The target is a CdiI immunity protein domain-containing protein.

Target sequence: MPQIDRYWLDDKSVPFGTFLRYMEKYYHPEIRNDNYDALVARARLSDPGDVGLATFKSELGSLLKGNREGIHRLAIVTAAGYDDWDTDDEFLAWLWYELFPSEPVPTSAVAESD

Starting minibinder sequence: PFRPGEELTVEDILEIFRFLVGQDFMRYALREAARAVENDDLDAFRRFLRLLRRYAAYYFGVDDAQYAGVLPAELQRTLRGREEYREVLRLLQ

Folding the sequences together gives this model.
């Protein structure tokens, strides 16, 4: 019986691990009501010394540019538990806009028109 | 496995629910779906069905076309009356 293993909880070295753990900690519906506002506040403070947030933002940006190397195809929806969007890309773009509203959503600039 | 190209039946949906009850990551969502069914909260039930489609596509190969005959309000009412669904709910407790 196939199951998704929430491998990002146990292994700090996995691709996009900081992003996935932040989703579990701040956005998953079980804790979102208590925790999401804290993530928004951290993002909008934009403290240059907040290394964890900088890593999270870098990983989110890479995902938005289409990089999925090394990540399970259900990892994002499982970690975040989002249910208002049909795709990871829709969710990720919304999340960027919520957290970093003064910055354009990162996109891939290459081979867009084909 | 579900038959490709054929619409899902209520029995198929219950099989998917039974599988998902065994997944720790789905227990919260299934409890919320149960509350939606009990309270006739169609909007919440629709949100759960969106999530269900993602996992059903991955684990069972079900595609969006197979949901064409799945009417959320009708399914919600049907599940409320089905003993097999109540059995799934007992596994969540």
């Amino acid at each position: 019986m196939p199951q998704i293993d929430r491998y990002w909880l146990d292994d700090k070295s996995v691709p996009f691990g900081t992003f996935l753990r932040y989703m579990e900690k701040y956005y998953h519906p079980e804790i979102r009501n208590d925790n999401y506002d804290a993530l928004v506040a951290r993002a909008r403070l934009s403290d240059p010394g907040d290394v964890g947030l900088a890593t999270f933002k870098s990983e989110l940006g890479s995902l938005l540019k289409g990089n999925r190397e090394g990540i399970h195809r259900l990892a994002i929806v499982t970690a975040a538990g989002y249910d208002d969007w049909d795709t990871d890309d829709e969710f990720l773009a919304w999340l960027w806009y919520e957290l970093f509203p003064s910055e354009p959503v990162p996109t891939s600039a290459v081979a867009e028109s084909d | 496995p579900f038959r490709p190209g054929e619409e899902l039946t209520v029995e198929d949906i219950l099989e998917i629910f039974r599988f998902l009850v065994g997944q720790d990551f789905m227990r919260y969502a299934l409890r919320e779906a149960a509350r939606a069914v009990e309270n006739d909260d169609l909007d919440a039930f629709r949100r759960f069905l969106r999530l269900l489609r993602r996992y059903a596509a991955y684990y069972f190969g079900v595609d969006d076309a197979q949901y064409a005959g799945v009417l959320p309000a009708e399914l919600q009412r049907t599940l409320r009356g089905r003993e097999e669904y109540r059995e799934v709910l007992r596994l969540l407790q």

Every structure and outcome we discuss comes from computation, and none from measurement.

## Candidate 1

We begin by changing binder Arg54 to Glu, Tyr58 to Asn and Tyr59 to His, all in helix 3. The predicted effect on affinity is detrimental.

In the starting design, our parent sequence, Arg54 forms a salt bridge with target Asp88 and a hydrogen bond with Tyr82. The tyrosines donate or accept hydrogen bonds at target His72 and the Ile4 backbone, respectively. The candidate cannot be placed reliably, but a glutamate facing Asp88 would plausibly be repelled. We keep the parent sequence.

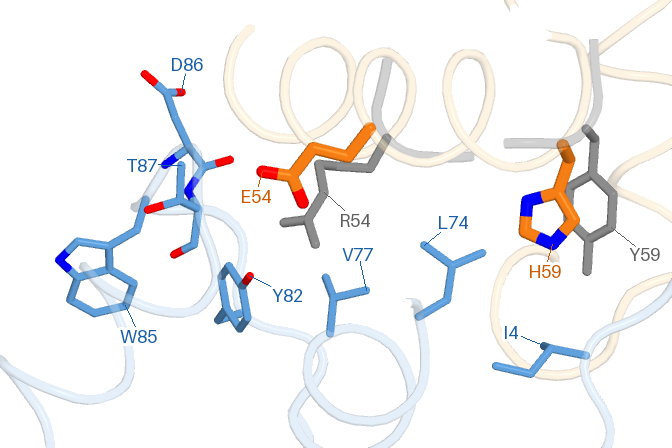
Arg54 to Glu and Tyr59 to His overlaid on the parent pose, with old side chains gray, new ones orange, and target residues, including Ile4, Val77 and Tyr82, blue. Each close-up shows one of several predicted models, with close polar atoms joined by dashes; the text goes by what most predictions agree on, which may be fewer bonds.

## Candidate 2

Next come binder Glu32 to Lys, Ala44 to Gly and Tyr58 to Glu. Under these mutations, the interface is predicted to become far stronger.

Glu32, in helix 2, has no lasting partner, whereas lysine forms salt bridges with target Asp83 and Asp84. Glu58 preserves the tyrosine's hydrogen bond to target His72 and its contact with Leu74, and adds a salt bridge to Arg73. Position 44, in helix 3, stays out of contact. Elsewhere, binder Phe19 and Gln23 now reach target Ile4. Better charge matching is a likely explanation, though we cannot credit any single mutation. This becomes the parent sequence.

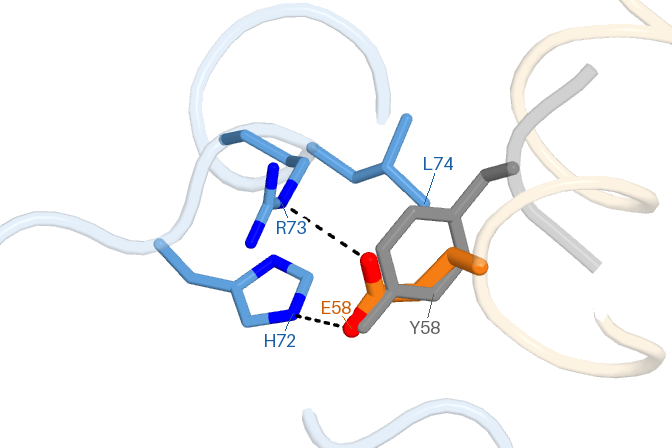
Tyr58 to Glu beside target His72, Arg73 and Leu74.

## Candidate 3

Bearing Gln23 to Asn and Ala29 to His, the binder is expected to bind far less strongly.

Gln23, in the loop before helix 2, hydrogen-bonds to the backbone of target Ile4, while Ala29, within that helix, only grazes target Asp83. No dependable binding arrangement emerges. Asparagine may be too short to reach, or histidine too bulky to fit. We retain neither.

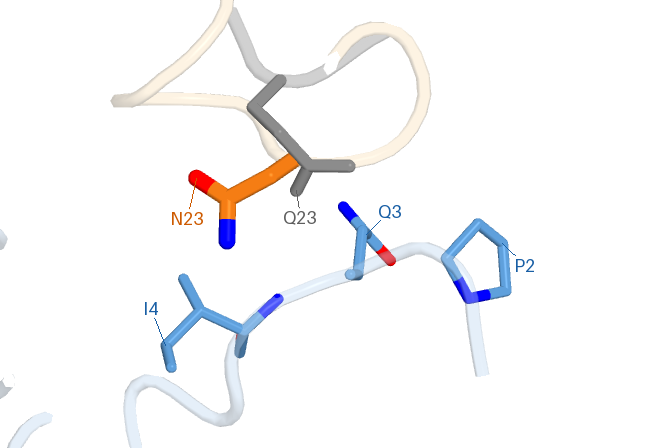
Gln23 to Asn near target Pro2, Gln3 and Ile4.

## Candidate 4

Now consider binder Glu6 to Arg, in a loop, and Glu74 to Asp, in helix 5. The computed effect on affinity is beneficial.

Neither position touches the target consistently, before or after, so the contacts do not explain the gain. We carry both mutations forward.

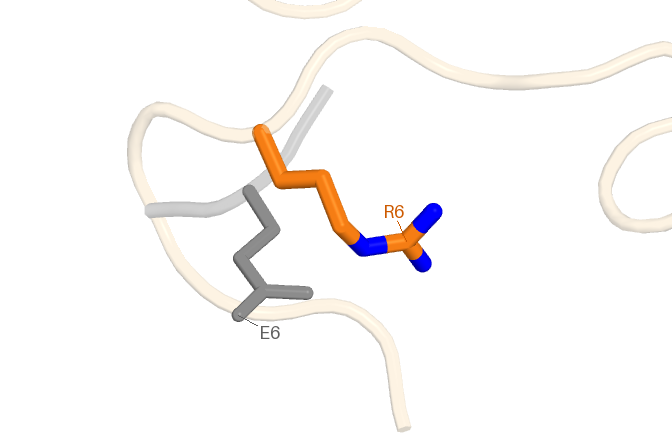
Binder Glu6 to Arg, with no target residue close enough to draw.

## Candidate 5

Under binder Asp24 to Asn, Phe25 to Leu and Glu58 to Asp, the modelled interface becomes much weaker.

In helix 2, Asp24 pairs with target Arg6, and Phe25 rests against target Ile4, Arg6 and Thr78. The mutations look conservative, yet they remove a charge, replace an aromatic ring and shorten the acid that reaches target Arg73. Any of these could matter, and the candidate's placement is too uncertain to tell us. The parent sequence stands.

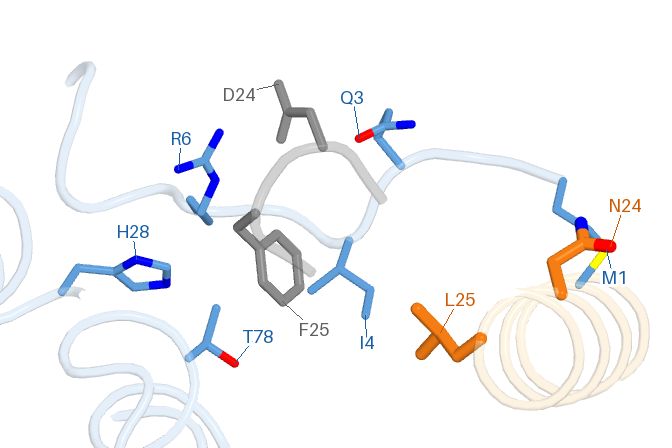
Phe25 to Leu and Asp24 to Asn overlaid on the parent pose, near target Ile4, Arg6 and Thr78.

## Candidate 6

Bearing Gly22 to Thr and Arg54 to Ala, the binder is predicted to hold the target much less tightly.

At the end of helix 1, position 22 loses its backbone hydrogen bond to target Gln3. Ala54 merely brushes target Arg73 and Leu74, giving up arginine's contacts with Val77, Tyr82 and Asp88. Binder Leu51 now meets target Val77, but the salt bridge from binder Asp24 also disappears. The lost polar interactions probably outweigh the gains, and we leave these mutations behind.

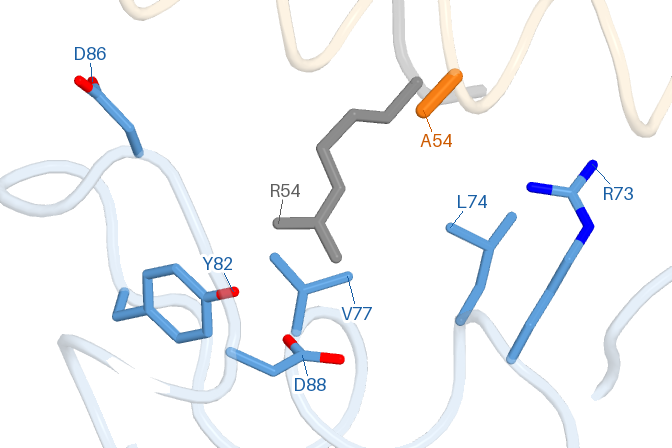
Arg54 to Ala among target residues including Val77, Tyr82 and Asp88.

## Candidate 7

Here we have binder Tyr28 to Leu and Glu58 to Lys. The expected effect on affinity is strongly detrimental.

Tyr28, in helix 2, lies against target Pro29 and Glu30, and aromatic rings often suit a proline's surface. We have no trustworthy complex for the candidate, but leucine may fit that surface poorly, and lysine would bring a positive charge toward target Arg73. We keep the parent sequence.

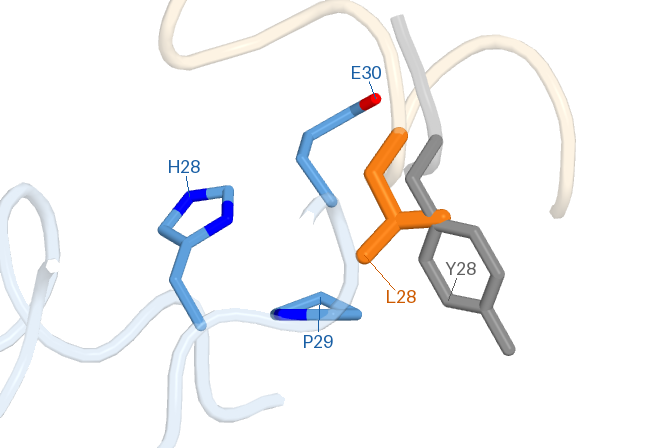
Tyr28 to Leu overlaid on the parent pose, beside target His28, Pro29 and Glu30.

## Candidate 8

Under binder Gln23 to Asn, Asp24 to Val and Glu58 to Tyr, the interface is predicted to weaken sharply.

These mutations shorten the amide that reaches target Ile4 and remove the acids paired with target Arg6 and Arg73. The new contacts are unresolved. Our starting design accommodates Tyr58, so tyrosine alone seems an incomplete explanation. We set this candidate aside.

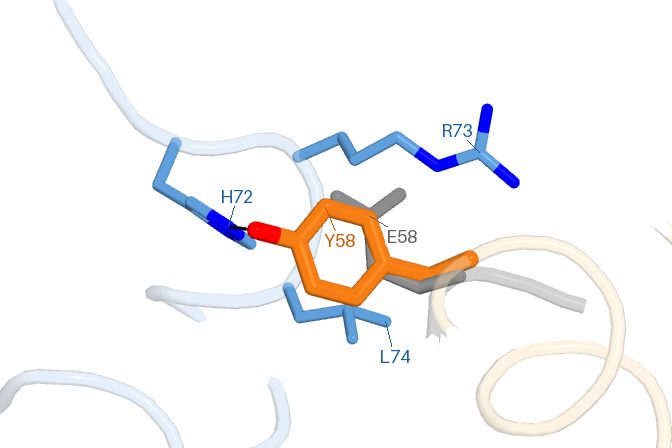
Glu58 to Tyr beside target His72, Arg73 and Leu74.

## Candidate 9

With Asp24 to Tyr and Tyr28 to Ile, the binder has a much lower predicted affinity.

Again the modelling settles on no convincing arrangement. Tyrosine cannot reproduce the salt bridge to target Arg6, and branched isoleucine lacks the flat ring that meets target Pro29. Either could loosen the hold of helix 2, and neither goes forward.

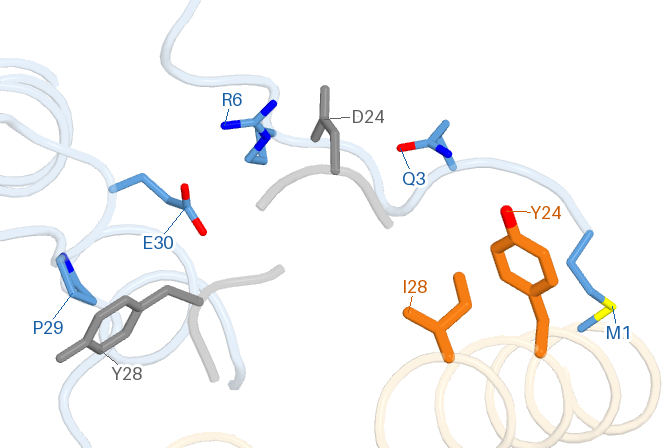
Tyr28 to Ile and Asp24 to Tyr overlaid on the parent pose, near target Arg6, Pro29 and Glu30.

## Candidate 10

Take binder Arg27 to Phe together with Glu58 to Arg. The modelled effect on affinity is severely detrimental.

Arg27, in helix 2, makes only glancing contact with target Glu30, whereas Glu58 engages target His72, Arg73 and Leu74. Without a reliable structure we can only infer a cause, but placing arginine against arginine is a natural suspect. The parent sequence is unchanged.

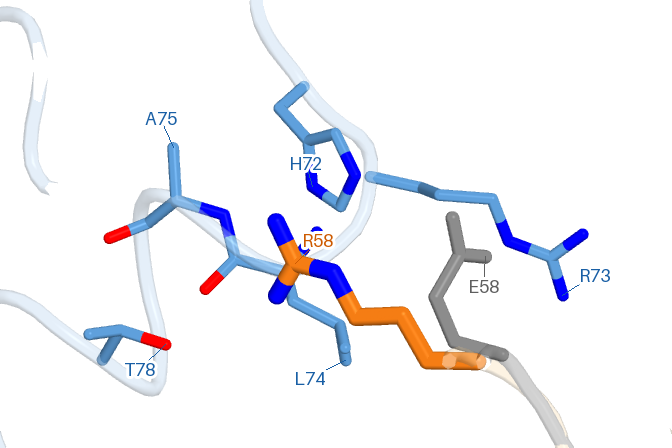
Glu58 to Arg overlaid on the parent pose, near target His72, Arg73 and Leu74.

## Candidate 11

Under binder Gln23 to Leu, Tyr28 to Lys and Glu58 to Leu, the interface is expected to become far weaker.

Leucine side chains can supply neither the hydrogen bond to target Ile4 nor the salt bridge to target Arg73, and lysine offers target Pro29 no ring. Disturbing these separate patches together may be why no clear binding mode emerges. We discard the candidate.

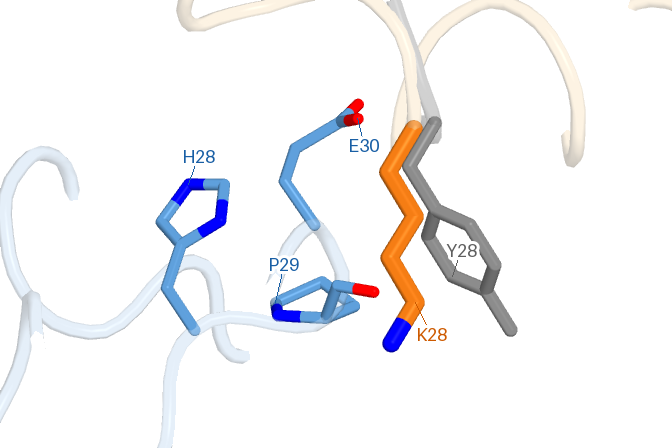
Tyr28 to Lys overlaid on the parent pose, beside target His28, Pro29 and Glu30.

## Candidate 12

Bearing Arg46 to Glu in helix 3 and Leu71 to Asp in a loop, the binder is predicted to bind more strongly.

Both mutations make the binder more negative, but neither the old nor the new residues have a steady partner on the target. Direct contacts offer no explanation. This is our new parent sequence.

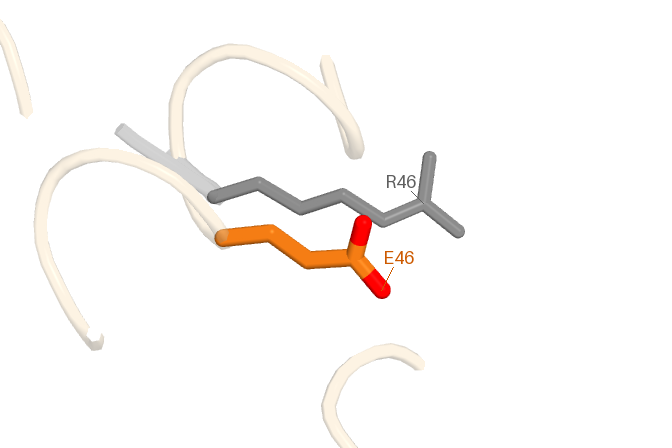
Arg46 to Glu, with no target residue near enough to show.

## Candidate 13

We turn to binder Phe19 to Ile and Gln23 to Trp. The predicted effect on affinity is highly detrimental.

Phe19, in helix 1, now covers target Met1, Pro2 and Ile4, while isoleucine reaches only Met1. Gln23 hydrogen-bonds to the target backbone at Pro2 and Ile4, while tryptophan simply leans on Gln3. Binder Gly22 and Tyr28 also lose backbone hydrogen bonds. The target's N-terminal segment appears to favor both nonpolar cover and a well-placed amide, and we keep the parent sequence.

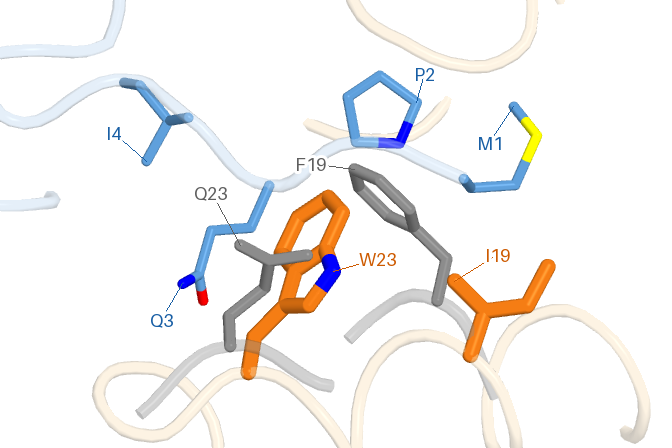
Gln23 to Trp and Phe19 to Ile along target Met1, Pro2, Gln3 and Ile4.

## Candidate 14

Under binder Phe19 to Ala and Arg47 to Asn, the computed interface becomes much weaker.

Alanine leaves only a faint touch on target Met1. In helix 3, Arg47 hydrogen-bonds to the backbone of target Asp84, but asparagine makes no persistent contact. Both replacements seem too short for their positions, and we adopt neither.

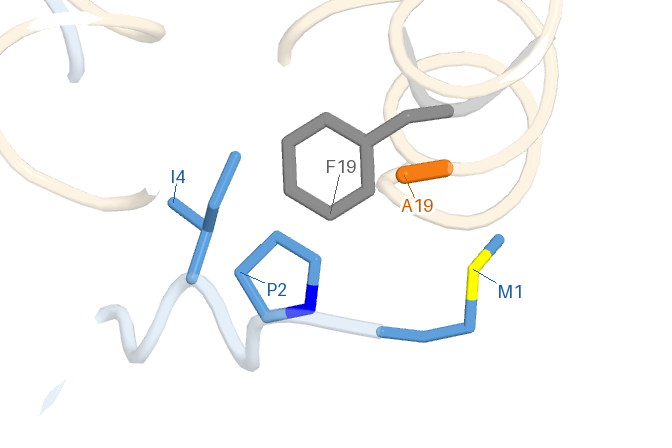
Phe19 to Ala beside target Met1, Pro2 and Ile4.

## Candidate 15

Carrying Phe19 to Arg, Asp24 to Leu and Tyr59 to Phe, the binder is expected to bind far more weakly.

Arg19 loses contact with the target's nonpolar N-terminal side chains. Asp24 is only lightly engaged by this stage, and leucine there settles against target Glu30. Phe59 keeps target Ile4 but exchanges Leu74 for Pro2 and Gln3. Losing the ring at position 19 is a plausible cause, though it is not isolated. The parent sequence stays.

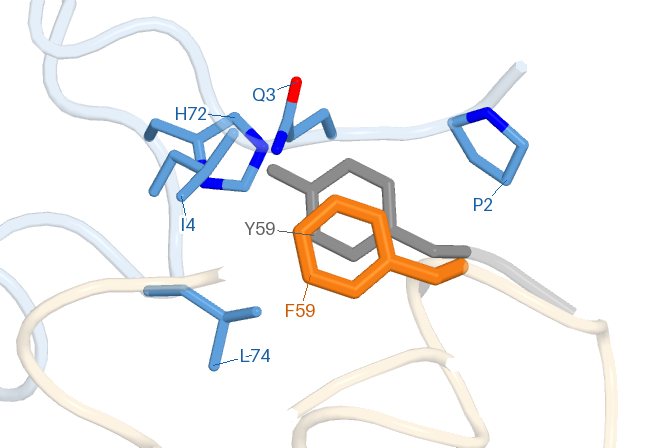
Tyr59 to Phe among target Pro2, Gln3, Ile4, His72 and Leu74.

## Candidate 16

Now we have binder Arg50 to Lys and Glu58 to Phe. The computed effect on affinity is strongly detrimental.

In helix 3, Lys50 preserves arginine's salt bridge to target Asp86. Phe58 still touches target His72 and Leu74, but loses the hydrogen bond to His72 and the salt bridge to Arg73. Binder Phe19 and Gln23 also lose interactions with target Ile4. This suggests that nonpolar contact at position 58 is a poor substitute for polar pairing. Neither mutation is kept.

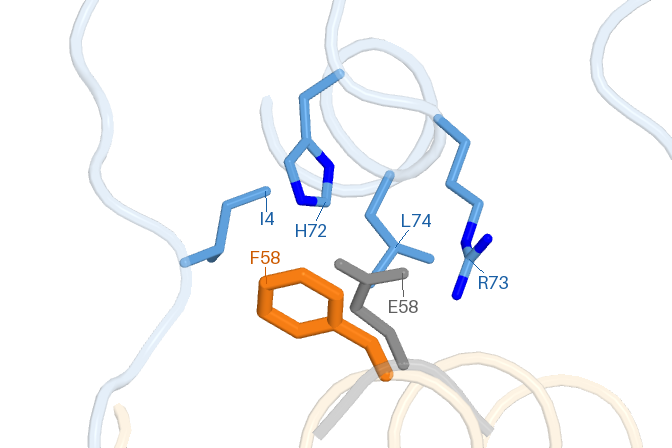
Glu58 to Phe near target Ile4, His72, Arg73 and Leu74.

## Candidate 17

Under binder Arg31 to Asn and Arg50 to Gly, the interface is predicted to become weaker.

Arg31, in helix 2, forms a salt bridge with target Glu30, as Arg50 does with target Asp86. Neither replacement maintains contact. The missing charge pairs probably contribute, and glycine may also destabilize helix 3. We retain the parent sequence.

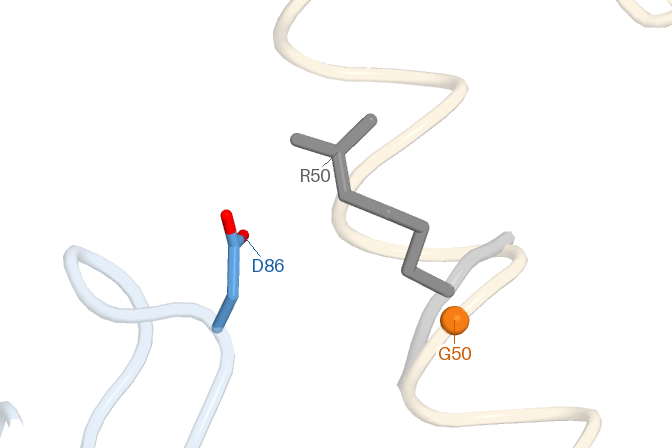
Arg50 to Gly beside target Asp86.

## What this target wants

The best design overall is candidate 12, predicted to bind far better than the start. It carries Glu6 to Arg, Glu32 to Lys, Ala44 to Gly, Arg46 to Glu, Tyr58 to Glu, Leu71 to Asp and Glu74 to Asp.

Final sequence: PFRPGRELTVEDILEIFRFLVGQDFMRYALRKAARAVENDDLDGFERFLRLLRRYAAEYFGVDDAQYAGVDPADLQRTLRGREEYREVLRLLQ

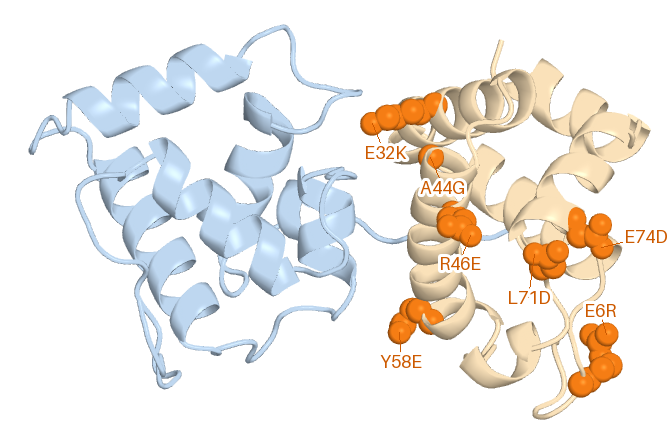
The final complex, with the target pale blue, the binder pale orange and side chains that differ from the start as orange spheres.

Because mutations always arrive in groups, our preferences for individual positions are inferences. At the target's N-terminal segment, the predictions favor aromatic cover from binder Phe19, Phe25, Tyr55, Tyr59 and Phe60, with hydrogen bonds from Gln23 and the Gly22 backbone. Tyr55 and Tyr59 also meet target Leu74, and binder Tyr28 supplies a ring for target Pro29.

Around these contacts, they favor matched charges: binder Arg31, Lys32, Arg50 and Arg54 face target Glu30, Asp83, Asp86 and Asp88, respectively, and binder Arg47 reaches the backbone of target Asp84. Binder position 58 is best served by glutamate, paired with target His72 and Arg73.

Finally, the predictions argue against replacing the rings at binder positions 19, 25 and 28, shortening or removing the Gln23 amide, stripping the positive charges that face the target's acids, or putting a positive or nonpolar side chain at position 58.